# Nanobody replacements at the NXNL2 interface

The target was human nucleoredoxin-like protein 2 (NXNL2).

Target sequence: MVDILGERHLVTCKGATVEAEAALQNKVVALYFAAARCAPSRDFTPLLCDFYTALVAEARRPAPFEVVFVSADGSSQEMLDFMRELHGAWLALPFHDPYRHELRKRYNVTAIPKLVIVKQNGEVITNKGRKQIRERGLACFQDWVEAADIFQNFSV

Starting nanobody, numbered sequentially rather than by an antibody scheme: QLQLVESGGGLVQPGGSLRLSCEASGFTFSDYAMGWYRQAPGKQRELVAFITSGGSTNYADSVKGRFTISRDNAKNTVYLQMNSLRPEDTAIYYCAAGEYTITWDSGSYEVTYDYWGKGTPVTVSS

In silico complex, binder last:
């Protein structure tokens, strides 16, 4: 995540701040572009939450996986309410961080929701993460972690 | 592998009704937007109706008030209830499943259909 993280901070749904490099190192990272008032985003977010929870929060050996929400919301309150209502225990770029717009441009995100799976250096593993989760469930993570060259034991 | 199988087509008199069914097999049916399309001889395939994974519906103007799309996620099935049928409704009816999004710039719905059924013929004639 060096190329896209720099010295940035991420936030939790409770407002706690974490350093992006420390939170994301040695992990497969999913960039989640979405918004609270976007019906397709609201429809997909619970599926992503189940996926994340099974891999990370409830796993005997948590997978090396993290989600970074990149909000397209119109206000920080809409963003936070969305995270509290539907999101898993993952991270987000702060609402006021203009880097949200740079990430959208970098990954050519023209429609939401979009789930882009990236390596540590920001290279795309797949820009079809939503479809892969929907069609293959947890099995798709094995392909992602192999593509990222991460060799860590986890329960899937 | 998601597979879509339509049924319920046939021959019906004008003013009659038919109920089409589309049964999906595979993963996560509830996460797909489902659509009905039709293609009459010599014409291009056109949208009839779609229903989002959240249950929102949309209809072509030519069928509003006569057709109703619905889904039963427990049975992995989407339905098209067709009432007050007309000869111009004669077509092969296709079920489709896909991903819907909202475009960043315009806020418009966009649907990308990943899967299509083989179709069920409907003929409305005396």
């Amino acid at each position: 995540m060096v190329d896209i993280l720099g010295e940035r901070h991420l936030v939790t749904c409770k407002g706690a701040t974490v350093e992006a490099e420390a939170a994301l190192q040695n992990k497969v990272v999913a960039l989640y572009f979405a918004a609270a008032r976007c019906a397709p985003s609201r429809d997909f977010t619970p599926l992503l939450c189940d996926f994340y929870t099974a891999l990370v929060a409830e796993a005997r050996r948590p997978a090396p996986f993290e989600v970074v929400f990149v909000s397209a919301d119109g206000s920080s309150q809409e963003m936070l309410d969305f995270m509290r209502e539907l999101h898993g225990a993952w991270l987000a770029l702060p609402f006021h961080d203009p880097y949200r717009h740079e990430l959208r441009k970098r990954y050519n995100v023209t429609a939401i929701p979009k789930l882009v799976i990236v390596k540590q250096n920001g290279e795309v593993i797949t820009n079809k993460g939503r479809k892969q989760i929907r069609e293959r469930g947890l099995a798709c993570f094995q392909d992602w972690v192999e593509a990222a060259d991460i060799f860590q034991n986890f329960s899937v | 592998q998601l597979q879509l199988v339509e049924s319920g087509g046939g021959l019906v008199q004008p003013g009659g009704s038919l109920r089409l069914s589309c049964e999906a097999s595979g993963f996560t049916f509830s996460d797909y937007a489902m659509g009905w399309y039709r293609q009459a001889p010599g014409k291009q395939r056109e949208l009839v109706a779609f229903i989002t994974s959240g249950g929102s519906t949309n209809y072509a103007d030519s069928v509003k008030g006569r057709f109703t799309i619905s889904r039963d996620n427990a049975k992995n099935t989407v339905y098209l209830q067709m009432n007050s049928l007309r000869p111009e409704d004669t077509a092969i009816y296709y079920c489709a499943a896909g991903e819907y999004t909202i475009t960043w710039d315009s806020g418009s719905y966009e649907v990308t259909y990943d899967y299509w059924g083989k179709g069920t013929p409907v003929t409305v004639s005396s």

All structures and binding outcomes described here were computed, not measured.

## CDR2 and CDR3

The first mutant, with T103E and T112Y in the binder's CDR3, was predicted to bind far worse than the starting design, which remained the baseline. T103 had only grazed target T110 and A111, and binder T112 had made no stable contact. The mutant could not be placed reliably on the target, so its contacts offered no explanation.

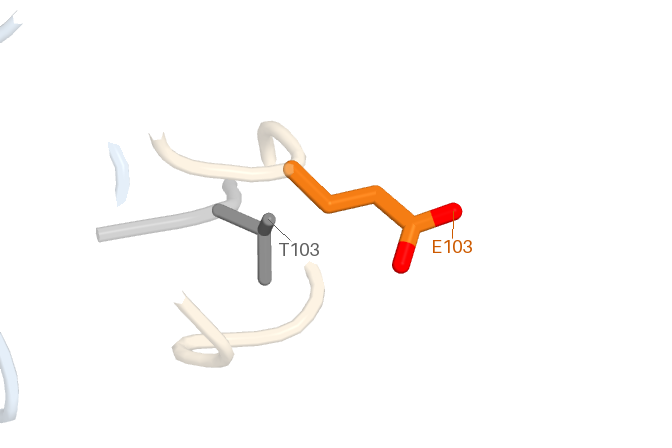
T103E, with the old binder overlaid on the new pose, the old side chain gray and the new one orange; target residues, blue in close-ups, are too distant to appear here. Dashes in these pictures mark polar contacts in a single prediction; the text follows the consensus of the predictions, so the two can differ.

The CDR2 replacements S53Y and S56R gave far better predicted binding. S53 had hydrogen-bonded to D43 on a target helix, whereas Y53 rested against that residue. Position 56 made no lasting contact as either serine or arginine. The ring may have covered more of the helix, and arginine may have suited the acidic neighborhood, but their effects were not separated. Both entered the baseline.

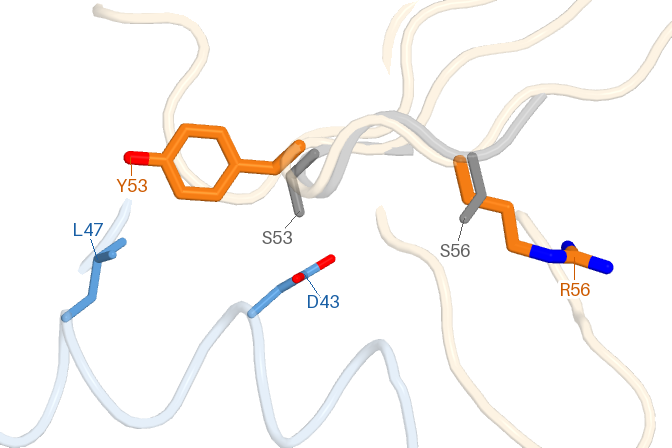
S53Y and S56R beside target D43 and L47.

Reversing those replacements with Y53S and R56S, while adding T103I, left predicted binding about the same, and the baseline stood. S53 recovered its hydrogen bond to target D43, I103 brushed target T110 and A111 as threonine had, and binder W104 lost its packing against T110. Isoleucine may have compensated for the reversals, although the contacts did not show how.

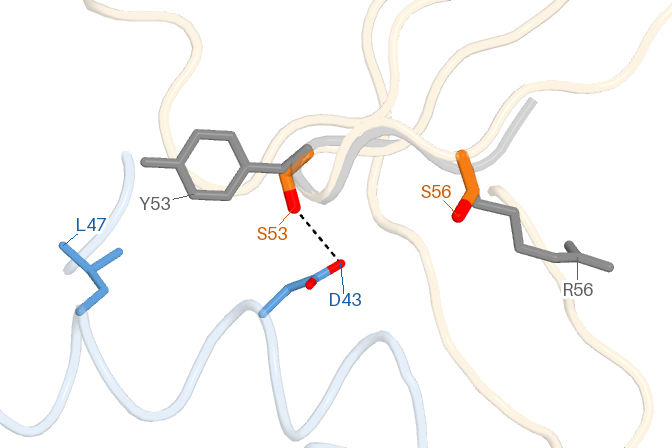
Y53S and R56S beside target D43 and L47.

With T52N and T103W, the nanobody was predicted to bind far worse, and neither was kept. Both threonines had made only glancing contact, T52 with target D43 and T103 with target T110 and A111. No dependable pose emerged for the mutant. Tryptophan might have been too bulky beside the target loop, but T52N could equally have been responsible.

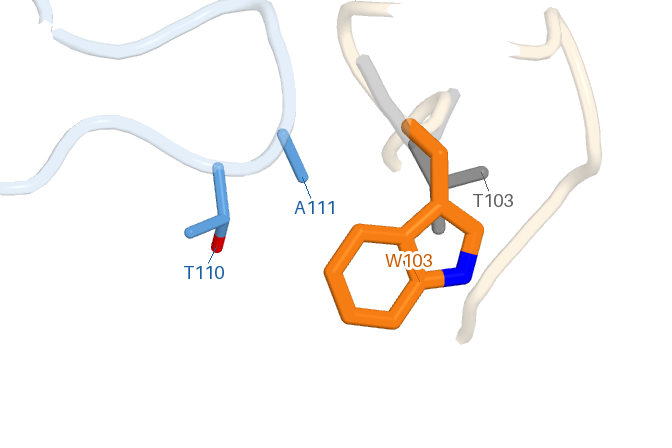
T103W near target T110 and A111.

A mutant combining Y53T, R56S and T103E was also predicted to bind far worse and was dropped. T53 hydrogen-bonded to target D43 in place of the tyrosine's packing, S56 stayed free, and E103 remained peripheral. Binder D114 gained contact with target K131, but binder D31 lost its contact with target F44 and its salt bridges to target R130 and R134. Those CDR1 losses plausibly mattered, though they could not be traced to one replacement.

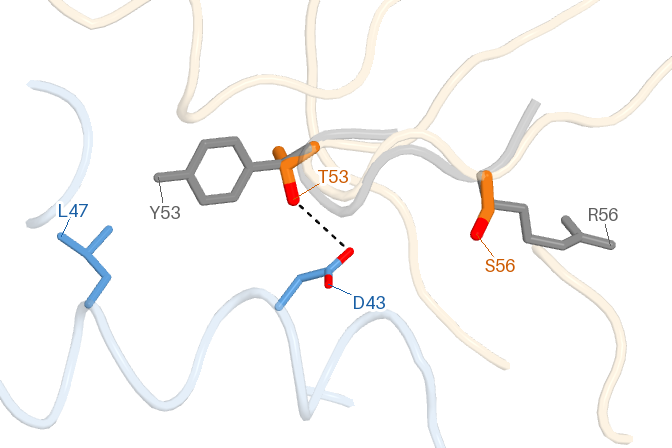
Y53T and R56S beside target D43 and L47.

Pairing I102M with T103E produced a mutant predicted to bind better, and it became the baseline. I102 had lain against target C38 and P40. M102 lay against target C38 and I112 and preserved the main-chain hydrogen bond to I112, so its flexible, unbranched side chain may have fitted better between these loops. E103 still only skimmed target T110 and A111.

Elsewhere, binder Y109 gained hydrogen bonds to the target backbone at R37 and A39, binder D31 reached target L47, and binder W104 lost its packing against target T110. T103E had now appeared in both better and much worse mutants, suggesting that the accompanying residues mattered.

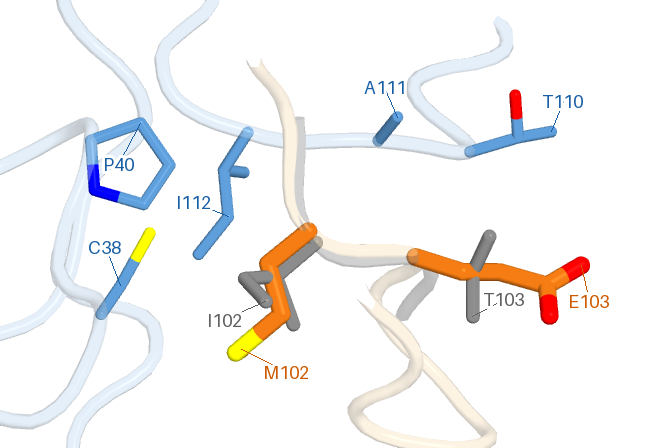
I102M and T103E with target C38, P40, T110, A111 and I112.

S108K and D114E made no appreciable difference to predicted binding and were not retained. Position 108 stayed out of steady contact. E114 kept the salt bridge to target R134 and added another to K131, while binder R56 paired with target D43. The longer acid still sat near the like charge of target E135, which may have limited any benefit.

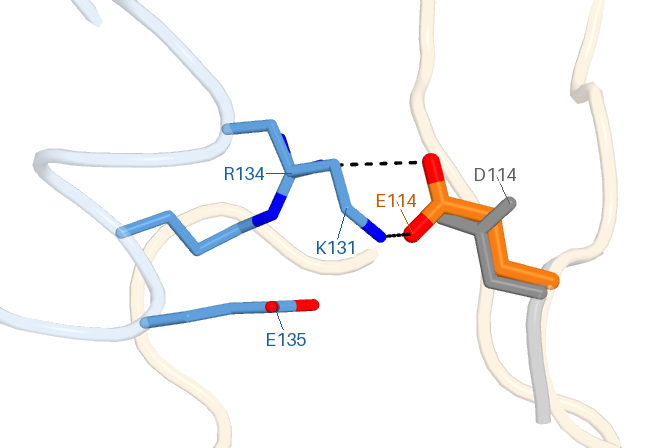
D114E among target K131, R134 and E135.

## CDR1, CDR2 and the target helices

The mutant carrying S30Y, E103V and Y113F was predicted to bind about as well as the baseline, which stayed in place. S30 had sat against target L47, whereas the larger Y30 only grazed target L47 and R134. Position 103 remained marginal and position 113 unengaged. Binder Y100 gained contact with target A39, but binder D31 and Y53 left target L47 and binder E99 lost packing against target R134, so the extra ring apparently brought no closer fit.

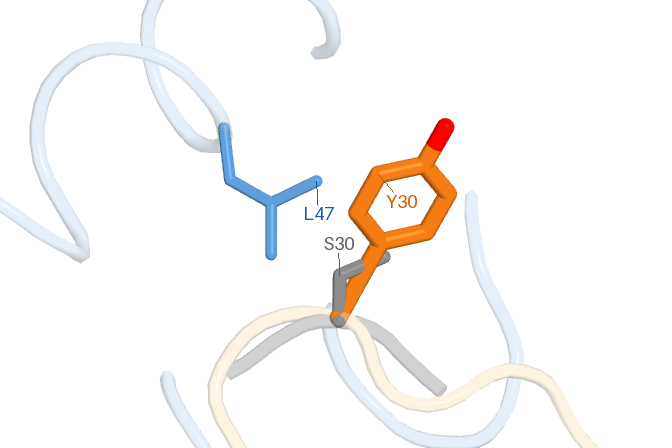
S30Y next to target L47.

Predicted binding was likewise unchanged by F27S, T28I and N58Y, and none was adopted. F27 had no stable contact in the baseline, while S27 hydrogen-bonded to the target backbone at I133, R134 and G137 and touched R136. Position 28 shifted its light contact from target R134 to L47, and position 58 stayed free. Binder F29 settled against target L47, D50 and F51. These gains may have been offset as binder D31 lost packing against target L47 and R134, and binder Y32 lost its hydrogen bond to target E135.

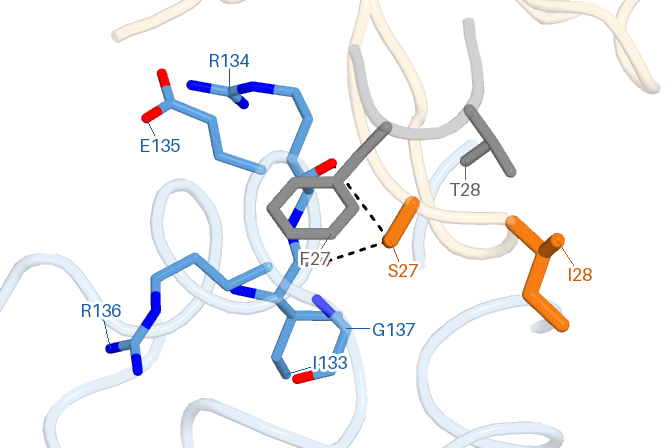
F27S and T28I with target residues I133 through G137.

Y53W, together with E103V and Y113F, gave much the same predicted binding, leaving the baseline as it was. Y53 had leaned on target L47 in this baseline, and W53 leaned on target D43 instead. The other replacements formed no new contacts, and binder Y109 lost its hydrogen bond to target R37. This helix face seemed to accept either aromatic ring.

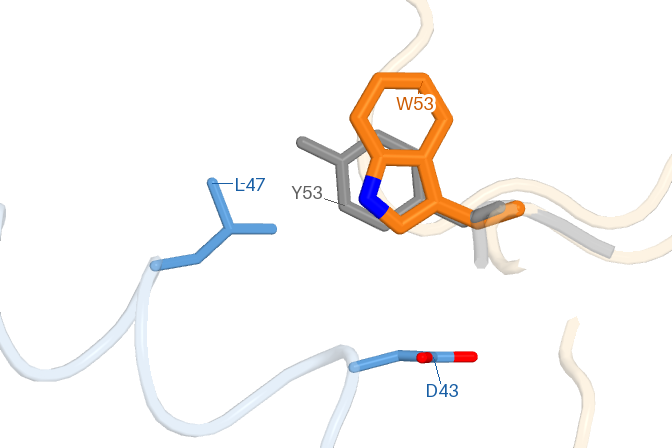
Y53W beside target D43 and L47.

With S30R and S108K, the nanobody was predicted to bind better, and both joined the baseline. R30 kept the serine's contact with target L47 and added a salt bridge to target D50. Arginine suits such a site because its long stem can lie along a leucine while its charged tip reaches an acid one helical turn away. Binder Y100 gained contact with target A39, while binder D31 and Y53 left L47 and binder Y109 lost its hydrogen bond to A39. K108 had no steady partner, making R30 the likelier contributor, though it was never tested alone.

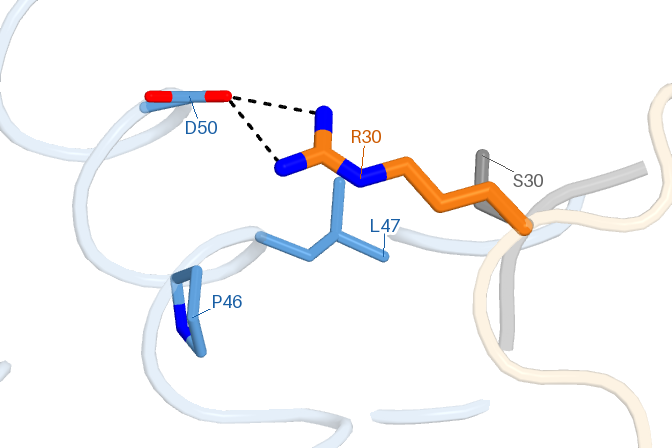
S30R with target P46, L47 and D50.

F27G, E103V and K108S together had little effect on predicted binding and were set aside. Positions 27 and 108 lacked stable contacts before and after, and V103 brushed target T110 and A111 as glutamate had. Binder R56 gained a salt bridge to target D43, while binder W104 lost contact with target F33.

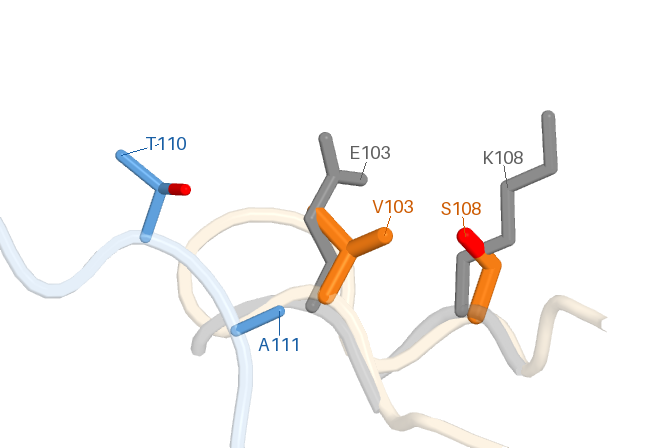
E103V and K108S, with target T110 and A111.

The single replacement G54R was predicted to bind worse, so the baseline kept glycine. G54 had hydrogen-bonded through its backbone to target D43, whereas R54 lay against D43 and formed a salt bridge with it. Binder T28, D31 and R56 also gained contacts. However, binder R30 and D114 lost their salt bridges to target D50 and K131, respectively, and binder D31 left target F44. Making room for arginine may have shifted the binder enough to outweigh the new charge pair.

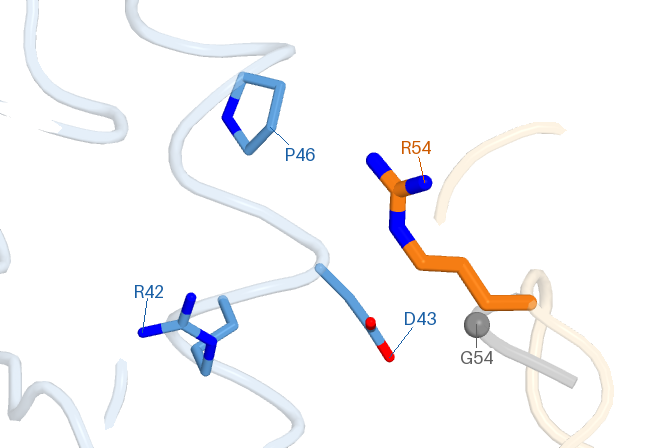
G54R with target R42, D43 and P46.

## The interface rim in CDR1 and CDR3

The F27Y and E103V mutant was predicted to bind no differently from the baseline and was not carried forward. Unlike the phenylalanine, Y27 rested against target E135, R136 and G137, and binder T28 gained contact with target R134. V103 stayed peripheral. In a possible trade-off, binder Y32 lost its hydrogen bond to target E135 and binder D114 lost its salt bridge to target K131.

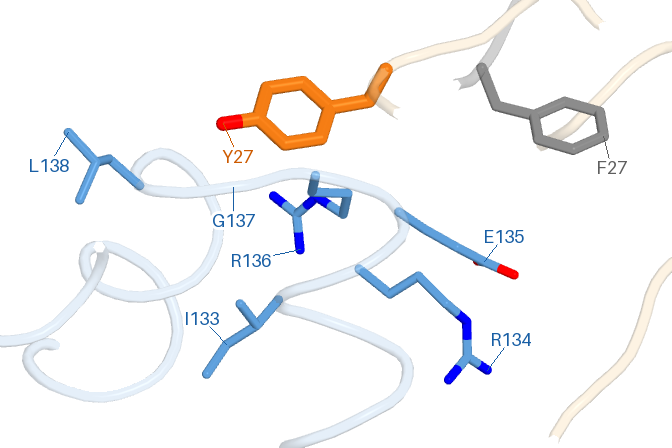
F27Y alongside target residues I133 through L138.

F27G alone gave slightly better predicted binding and entered the baseline. Neither residue held a steady contact with the target, so the contacts did not explain the small gain. Removing the ring may have let CDR1 settle more easily.

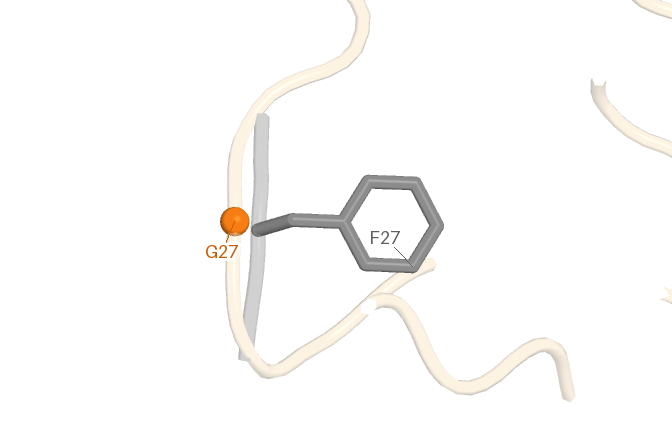
F27G, with no target residue near enough to be drawn.

E103L left predicted binding essentially level, and glutamate was retained. Leucine made the same faint contact with target T110 and A111. Binder R56 gained a salt bridge to target D43 and binder W104 regained packing against target T110, without evident benefit.

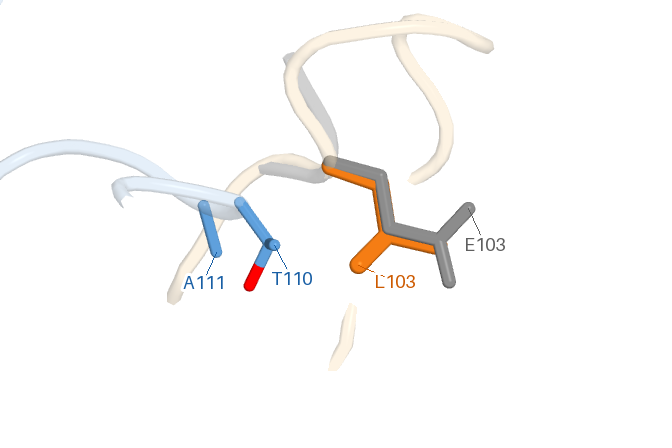
E103L near target T110 and A111.

## The whole interface

The best design carried F27G, S30R, S53Y, S56R, I102M, T103E and S108K. It was predicted to bind far better than the starting nanobody, and its interface was modelled with confidence.

Final sequence: QLQLVESGGGLVQPGGSLRLSCEASGGTFRDYAMGWYRQAPGKQRELVAFITYGGRTNYADSVKGRFTISRDNAKNTVYLQMNSLRPEDTAIYYCAAGEYTMEWDSGKYEVTYDYWGKGTPVTVSS

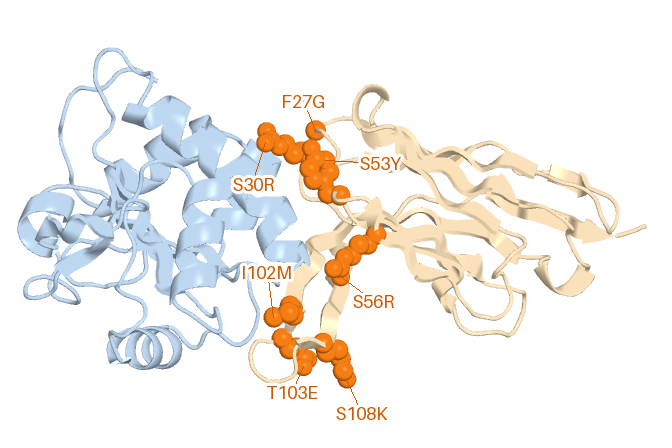
The final complex, with the target pale blue, the binder pale orange and the side chains that differ from the start as orange spheres.

The predictions favored a CDR3 that paired its backbone with the target loop at T110 and I112 and placed hydrophobic side chains around it. Binder M102 lay against target C38 and I112, and binder W104 against target F33, A72, R104, V109 and I112. The aromatic binder residues Y100 and Y109 covered target A39 and P40.

The target's basic patches were met by acids: binder D31 and E99 at target R130 and R134, binder D114 at target K131, and binder D105 at target R104. Binder Y32 and Y115 hydrogen-bonded to target E135. Most of these positions were never varied, so their importance was inferred from the models.

Along the target helix from D43 to D50, the predictions favored a long, positive side chain at binder position 30, an aromatic ring at 53 accompanied by arginine at 56, and glycine at 54. Glycine was slightly preferred to phenylalanine at 27, and position 103 accepted glutamate, valine or leucine beside M102. The predictions argued against arginine at 54, the T52N and T103W pair, and the combinations that placed E103 beside I102. Added contacts often brought no predicted gain when existing salt bridges or hydrogen bonds were lost in exchange.